# Editing a minibinder against the toxin RelE

The binder covered a surface formed by an exposed strand near the target's N terminus and the helices that follow it, where hydrophobic side chains lie among charged ones. The target was the addiction module toxin RelE from an unclassified Spirochaetota bacterium, possibly a single domain of it, and the binder was 94 residues long.

Target sequence: MMYHIEIENRCLKELKRLDKKILRKAVDIIENQIALDPYNAKHLTGPYKGMYSYRYGDYRIIYEIIEKRITIIVLRIGHRKNVYDGL

Starting binder: ALVRVQDRDGNYVDVVVESGDAKAVLFRAWGSVRIIISDPETGEVYLDVRVSHRPEEETERTFRIDNGDRATVTVWQVDADTPPTFVDIEIVNQ

Here is the predicted structure of the unmutated complex.
Amino acid sequence: MMYHIEIENRCLKELKRLDKKILRKAVDIIENQIALDPYNAKHLTGPYKGMYSYRYGDYRIIYEIIEKRITIIVLRIGHRKNVYDGL
Amino acid sequence: ALVRVQDRDGNYVDVVVESGDAKAVLFRAWGSVRIIISDPETGEVYLDVRVSHRPEEETERTFRIDNGDRATVTVWQVDADTPPTFVDIEIVNQ
């Protein structure tokens, strides 16, 4: 099953600031990994329970799954050191 | 409001954007997208337009929609060769 991809405004701004190589990889991951198998990533715990983290290199893509609408909400993208700030 | 982003083949994605808010979708379309904004409860169409874009360029268009709000549609893609198209819809009160 293929999920639709919504991107929160903060995440869109983060995507626009990425180096193009990192951005292309992120988009490939969102379309070809996350959208097809969204539960195959780290399910976060504690204050981030209900969110998922997909890791590639030093970067993370943080998202939620809205099963009712078959939709992935991409919340954040960024370097592992700061992607959780302000979640 | 219900926003439909549609390609020339009739494939589409729907996203709900409330007044005062903005959402983006990842939607692959070559050259242009059709944007249909409607009332999610009644189906009344507020806007039905086509927004063209060029590779490596960001295209922003602002429309007055029939419910009195304004919609700003921004379309951009990463590069010319393998574009995912990002479509951002912002709806502003008034």

All structures and effects described here came from computational prediction, and none was measured. Each round edited the current lead, initially the starting binder, and was compared with it.

## Round 1: V15I and F86L

With V15I and F86L, computed binding went down. Binder Phe86, on strand 8, had rested against target Ile7, Leu12, Leu15 and Val27, whereas leucine reached only Ile7 and Leu12. Binder Ile15 touched target Glu6 just as valine had. Poorer filling of the hydrophobic patch was the likelier cause, although the edits were not separated.

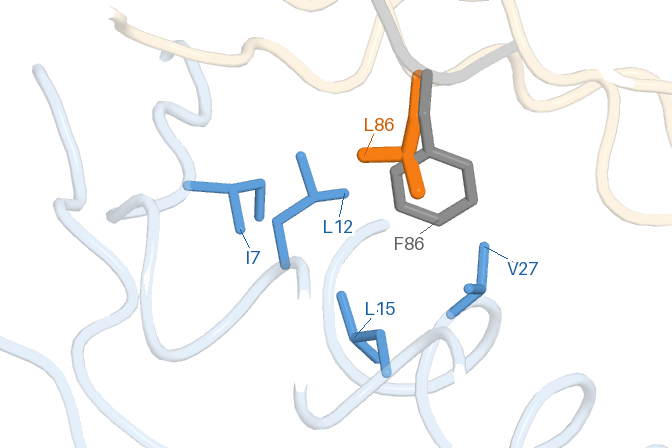
F86L beside target Ile7, Leu12, Leu15 and Val27, with the old side chain in gray, the new one in orange and target residues in blue. The close-ups each come from a single predicted structure, whose polar contacts are dashed; the text goes by what most predictions agree on, which may be fewer bonds.

## Round 2: D79E and D81N

D79E and D81N were expected to enhance affinity greatly. Binder Asp79, in a loop, already formed a salt bridge with target Arg24. Glutamate, one carbon longer, kept the bridge and also lay against the arginine, which may have helped. Binder position 81 made no lasting contact before or after, and a salt bridge appeared elsewhere between binder Lys23 and target Glu6. Both edits entered the current lead.

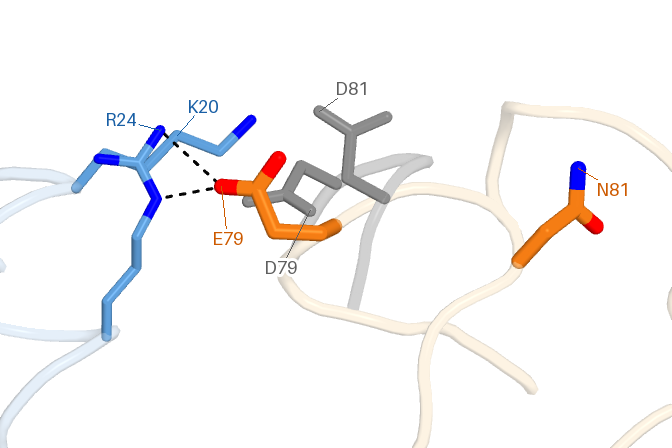
D79E and D81N with target Lys20 and Arg24.

## Round 3: E57R and P84S

Computed binding went up with E57R and P84S. Binder Pro84, on strand 8, had leaned on target Val27 and Glu31. Serine instead offered Glu31 a hydrogen bond, which a proline side chain cannot do, and binder Leu26 gained contact with target Val27 and Ile30. Binder position 57 stayed clear of the target, though an indirect effect remained possible. Both edits were carried forward.

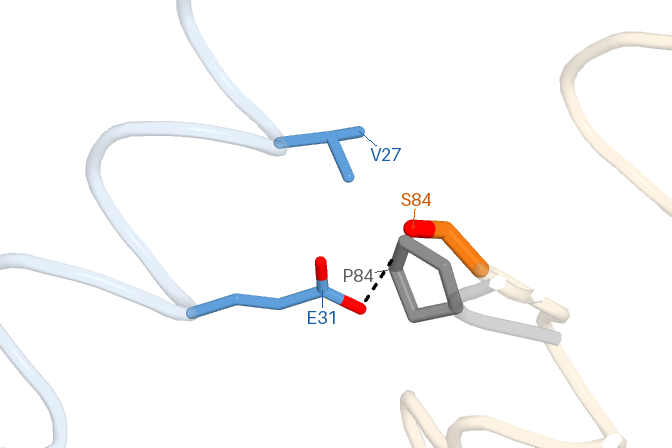
P84S with target Val27 and Glu31.

## Round 4: A24T and F86L

A24T with F86L sent computed binding sharply down. On binder strand 3, Thr24 preserved alanine's backbone hydrogen bond and packing with target Ile7, and added contact with Leu12. Binder Leu86, however, held only Leu12 of the patch that phenylalanine had covered, while binder Trp76 lost target Leu12 and Leu15. The hydrophobic center appeared to have loosened.

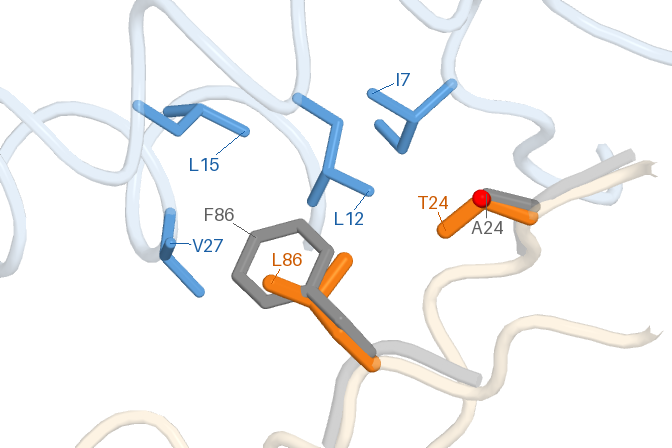
A24T and F86L with target Ile7, Leu12, Leu15 and Val27.

## Round 5: E56Q and W76Y

A large reduction in affinity was expected from E56Q and W76Y. Binder Trp76, on strand 7, had spread across target Leu12, Leu15, Lys16 and Leu23, but the smaller, more polar tyrosine found no steady contact. Neutral Gln56 on the binder also gave up glutamate's salt bridge to target Lys20. Either loss could have been costly.

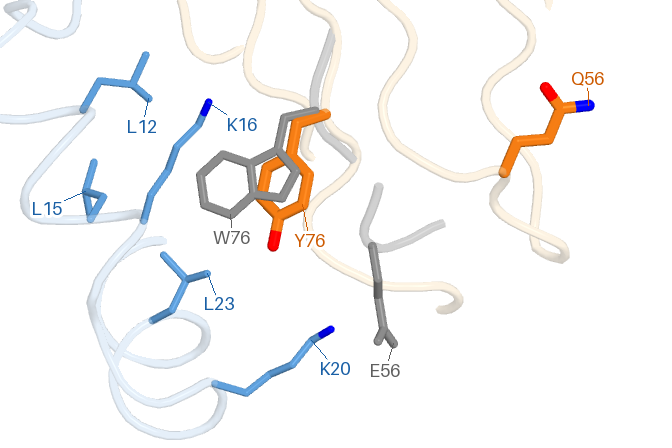
W76Y and E56Q with target Leu12, Leu15, Lys16, Lys20 and Leu23.

## Round 6: A24E and S84G

After A24E and S84G, computed binding went down steeply. The binder could no longer be placed reliably, so its new contacts were unknown. Glutamate plausibly brought too much bulk and charge to where binder Ala24 had met target Ile7, and glycine lacked the hydroxyl that binder Ser84 had offered target Glu31.

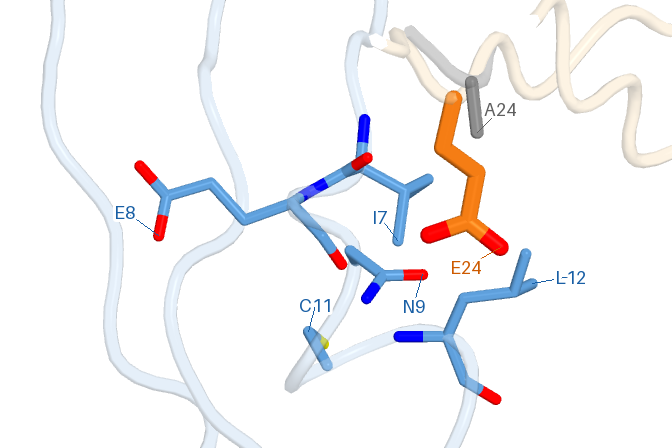
A24E, with the variant laid onto the earlier design's pose, near target Ile7, Glu8, Asn9, Cys11 and Leu12.

## Round 7: E58D and E79R

E58D and E79R were expected to reduce affinity substantially. Binder Asp58, though shorter than glutamate, still paired with target Lys16. Binder Arg79 stayed against target Arg24 but replaced a salt bridge with like charges, making it the stronger suspect. Binder Trp76 also slipped off target Leu12 and Leu15.

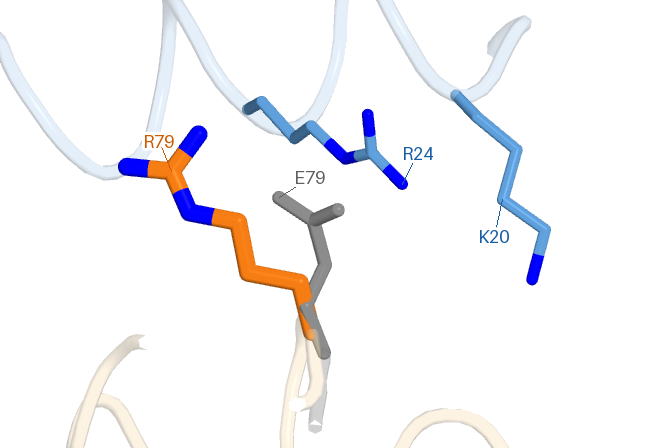
E79R with target Lys20 and Arg24.

## Round 8: L26H and R28F

Computed binding went far down with L26H and R28F, both on strand 3. Binder His26 kept the backbone hydrogen bond to target Ile5 and added a hydrogen bond to Glu31, but abandoned leucine's packing with Ile7, Val27 and Ile30. Binder Phe28 touched target Met2 and Glu31 without arginine's salt bridge to the latter. The new contacts apparently could not repay those losses.

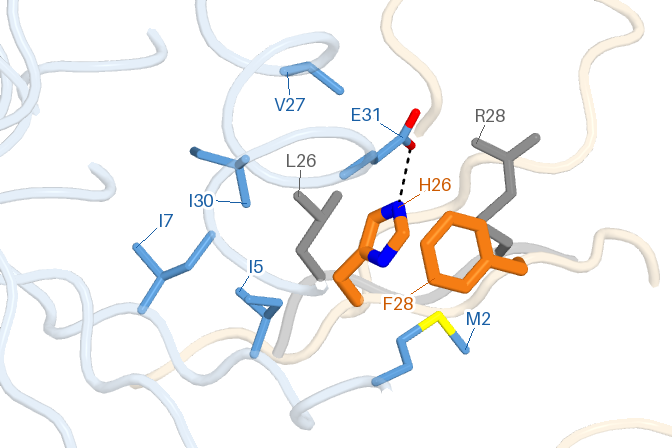
L26H and R28F with target Met2, Ile5, Ile7, Val27, Ile30 and Glu31.

## Round 9: D21G and V49A

D21G and V49A left computed binding essentially unchanged. Neither binder position, on strands 3 and 5 respectively, engaged the target steadily before or after, which probably explained the tolerance for smaller residues. The edits were not kept.

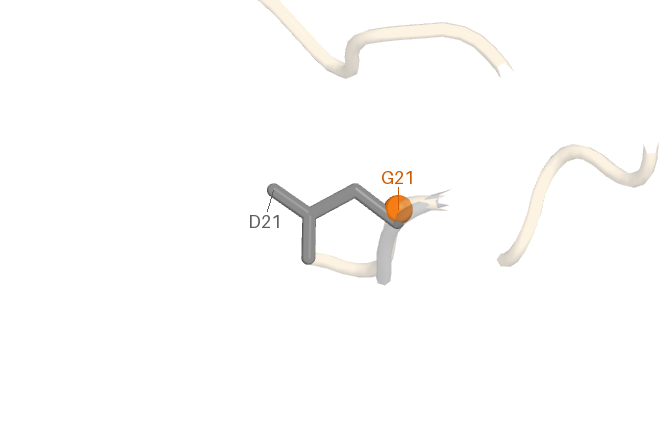
D21G, with no target residue close enough to be drawn.

## Round 10: A24Y and S84I

The pair A24Y and S84I was expected to reduce affinity severely. No dependable binding arrangement emerged. A tyrosine ring may have been too large for binder Ala24's place beside target Ile7, and binder Ile84 could not replace serine's hydrogen bond to target Glu31.

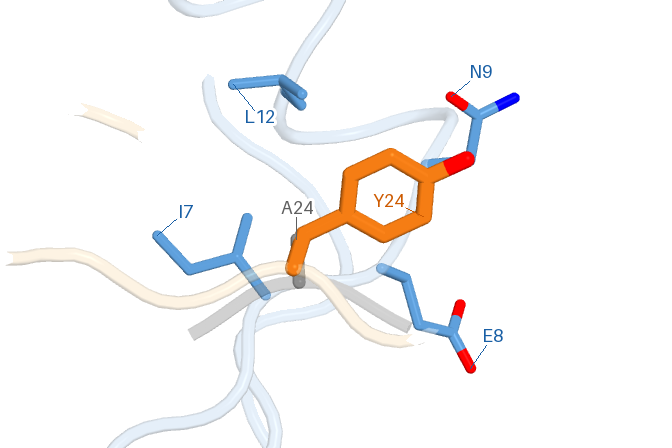
A24Y with target Ile7, Glu8, Asn9 and Leu12.

## Round 11: E79L and F86D

E79L and F86D brought computed binding down heavily. The binder's placement became uncertain, leaving only chemical inference. Aspartate put a charge where binder Phe86 had covered target Ile7, Leu12, Leu15 and Val27, a patch with nothing to neutralize it. Binder Leu79 meanwhile could not form a salt bridge with target Arg24.

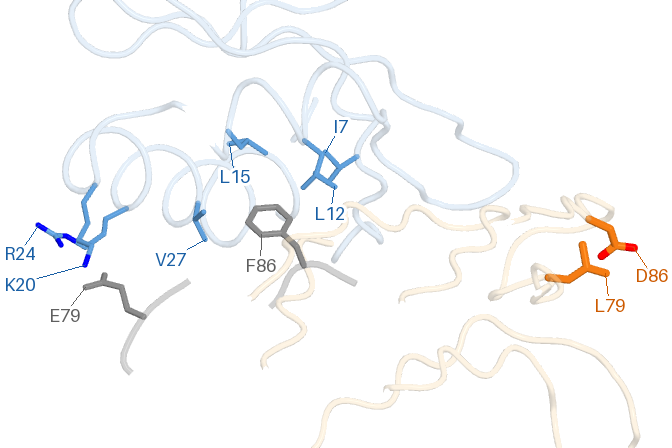
F86D and E79L, with the variant laid onto the earlier design's pose, near target Ile7, Leu12, Leu15, Lys20, Arg24 and Val27.

## Round 12: K23V and L26I

For K23V and L26I, the expected reduction in affinity was large. Binder Val23 settled against target Glu6, which lysine had only grazed. Binder Ile26 still touched target Ile5 and Glu31, but lost Ile7, Val27, Ile30 and the backbone hydrogen bond to Ile5. Isoleucine is as hydrophobic as leucine but branches nearer the backbone, so shape probably mattered here.

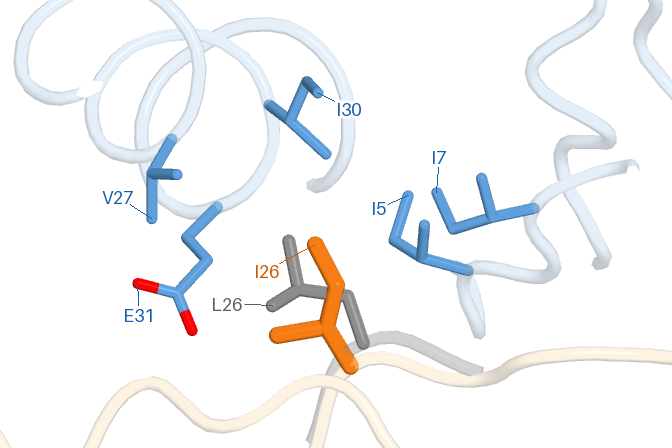
L26I with target Ile5, Ile7, Val27, Ile30 and Glu31.

## Round 13: Y12R and R28Y

Y12R and R28Y drove computed binding a long way down. Binder position 12 merely brushed target His4 in either form. Binder Tyr28 remained against target Glu31 but lacked arginine's salt bridge. Together with round 8, this suggested that an aromatic ring was a poor substitute for the positive charge.

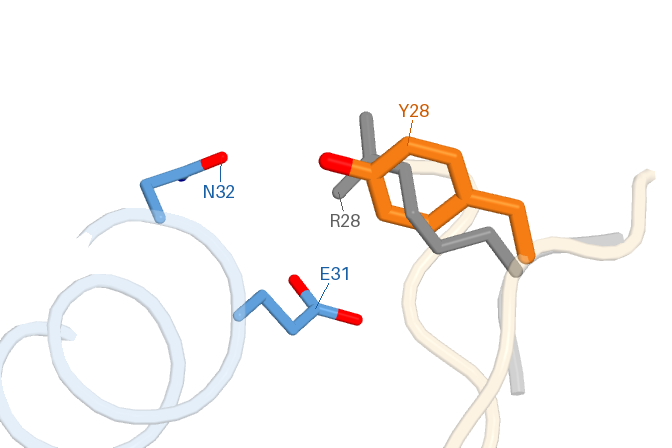
R28Y with target Glu31 and Asn32.

## Round 14: V16N and V78F

V16N and V78F were expected to enhance affinity. Binder Val78, in a loop, had touched target Leu23 and Val27. Phenylalanine kept both and extended to Arg24, so broader coverage of this helix was a plausible explanation. Binder position 16 had no regular contact either way, and its contribution was unknown. Both edits joined the current lead.

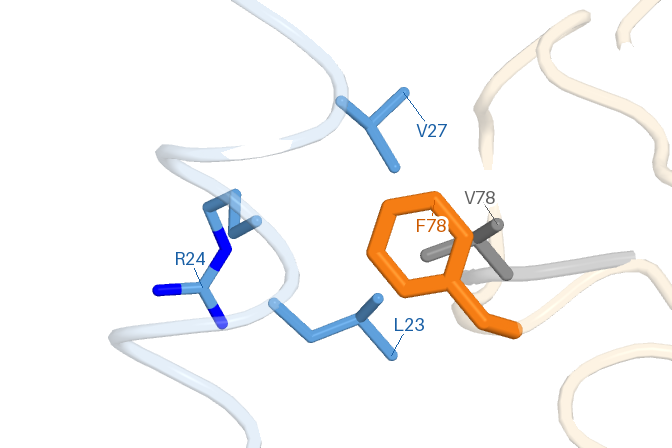
V78F with target Leu23, Arg24 and Val27.

## Round 15: E56I and F78E

Computed binding went down markedly under E56I and F78E. Binder Glu78 still touched target Leu23, Arg24 and Val27, but placed a charge against a largely hydrophobic surface, probably a poor match. Binder Ile56 lost the salt bridge to target Lys20, and the one between binder Glu58 and target Lys16 disappeared too.

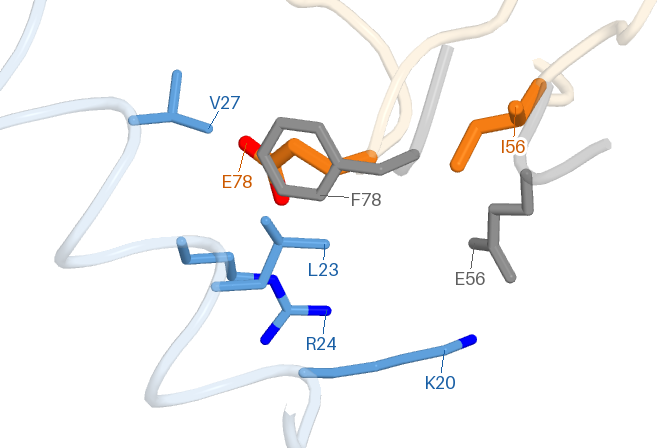
F78E and E56I with target Lys20, Leu23, Arg24 and Val27.

## Round 16: V25T and F78L

With V25T and F78L, affinity was expected to be reduced. Binder Thr25 gained a hydrogen bond to the backbone of target Ile5, where valine had made only glancing contact. Binder Leu78 retained target Leu23 and Val27 but not Arg24, resembling the original valine. This fitted the idea that the ring's extra coverage was useful.

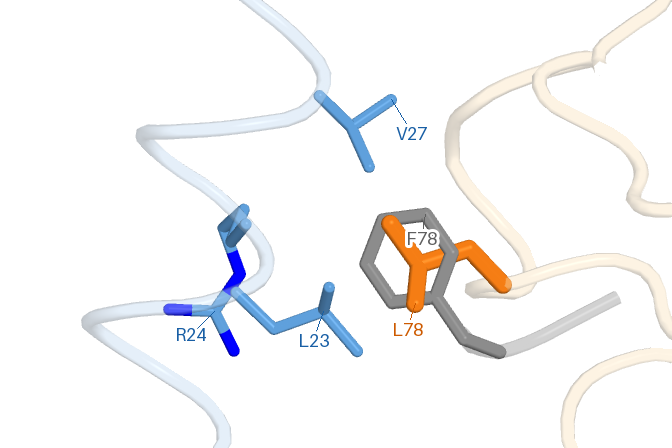
F78L with target Leu23, Arg24 and Val27.

## Round 17: L26H and E58K

L26H combined with E58K took computed binding far down. Binder His26 again traded packing with target Ile7, Val27 and Ile30 for a hydrogen bond to Glu31. Reversing the charge at binder position 58 removed its salt bridge to target Lys16, and binder Glu56 also lost its link to target Lys20. Hydrophobic and charged contacts had both suffered, so neither edit could be singled out.

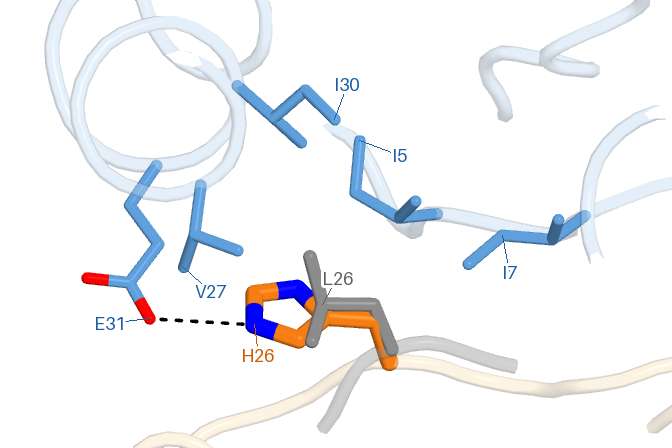
L26H with target Ile5, Ile7, Val27, Ile30 and Glu31.

## Round 18: A24Q and E56Y

A24Q and E56Y were expected to reduce affinity greatly. The prediction gave no trustworthy placement for the binder. Glutamine may have crowded the strand pairing between binder position 24 and target Ile7, while binder Tyr56 lacked the charge that had paired with target Lys20.

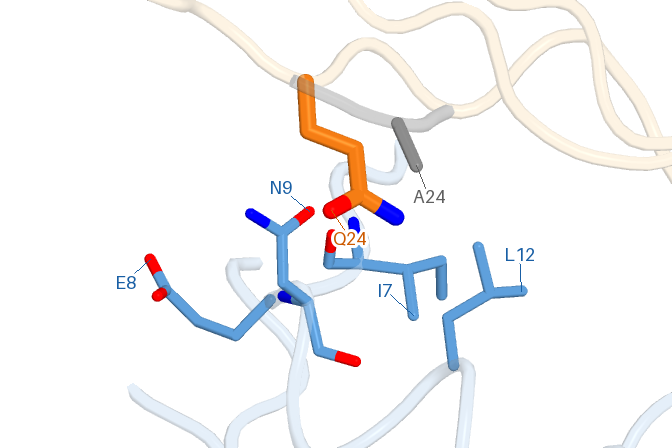
A24Q, with the variant laid onto the earlier design's pose, near target Ile7, Glu8, Asn9 and Leu12.

## The resulting design

The best design was the one from round 14, carrying V16N, E57R, V78F, D79E, D81N and P84S. Its computed binding was far above that of the starting binder, and its interface was predicted with confidence.

Final binder: ALVRVQDRDGNYVDVNVESGDAKAVLFRAWGSVRIIISDPETGEVYLDVRVSHRPERETERTFRIDNGDRATVTVWQFEANTPSTFVDIEIVNQ

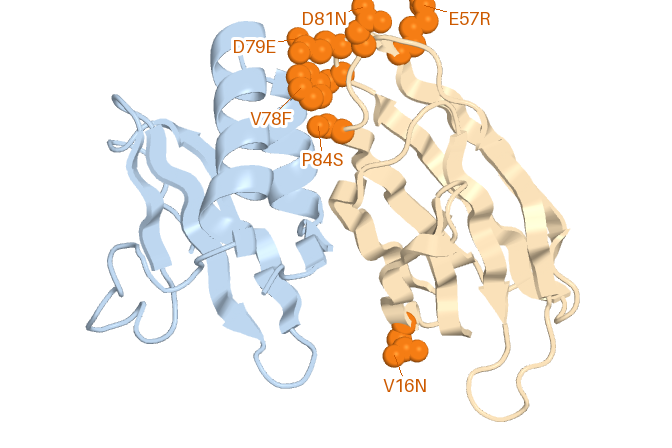
The whole final complex, with the target in pale blue, the binder in pale orange and side chains that differ from the start as orange spheres.

## What the predictions favored for this target

Because every round changed two residues, these preferences remained inferences. The predictions favored a binder strand paired with the target's exposed strand, through backbone hydrogen bonds from binder Ala24 to target Ile7 and from binder Leu26 to target Ile5. Binder position 24 did best small, and position 26 as leucine, which also reached target Val27 and Ile30.

Over the helices, they favored large aromatic side chains: binder Phe86 on target Ile7, Leu12, Leu15 and Val27, binder Trp76 on target Leu12, Leu15, Lys16 and Leu23, and binder Phe78 on target Leu23, Arg24 and Val27.

Around that center, they favored complementary polar groups. Binder Glu56, Glu58 and Glu79 paired with target Lys20, Lys16 and Arg24 respectively, while binder Arg28 and Ser84 gave target Glu31 a salt bridge and a hydrogen bond.

The changes to avoid, on these predictions, were enlarging binder Ala24, replacing Leu26, shrinking the aromatics, putting charge on the hydrophobic patch, and removing or reversing the paired charges around it.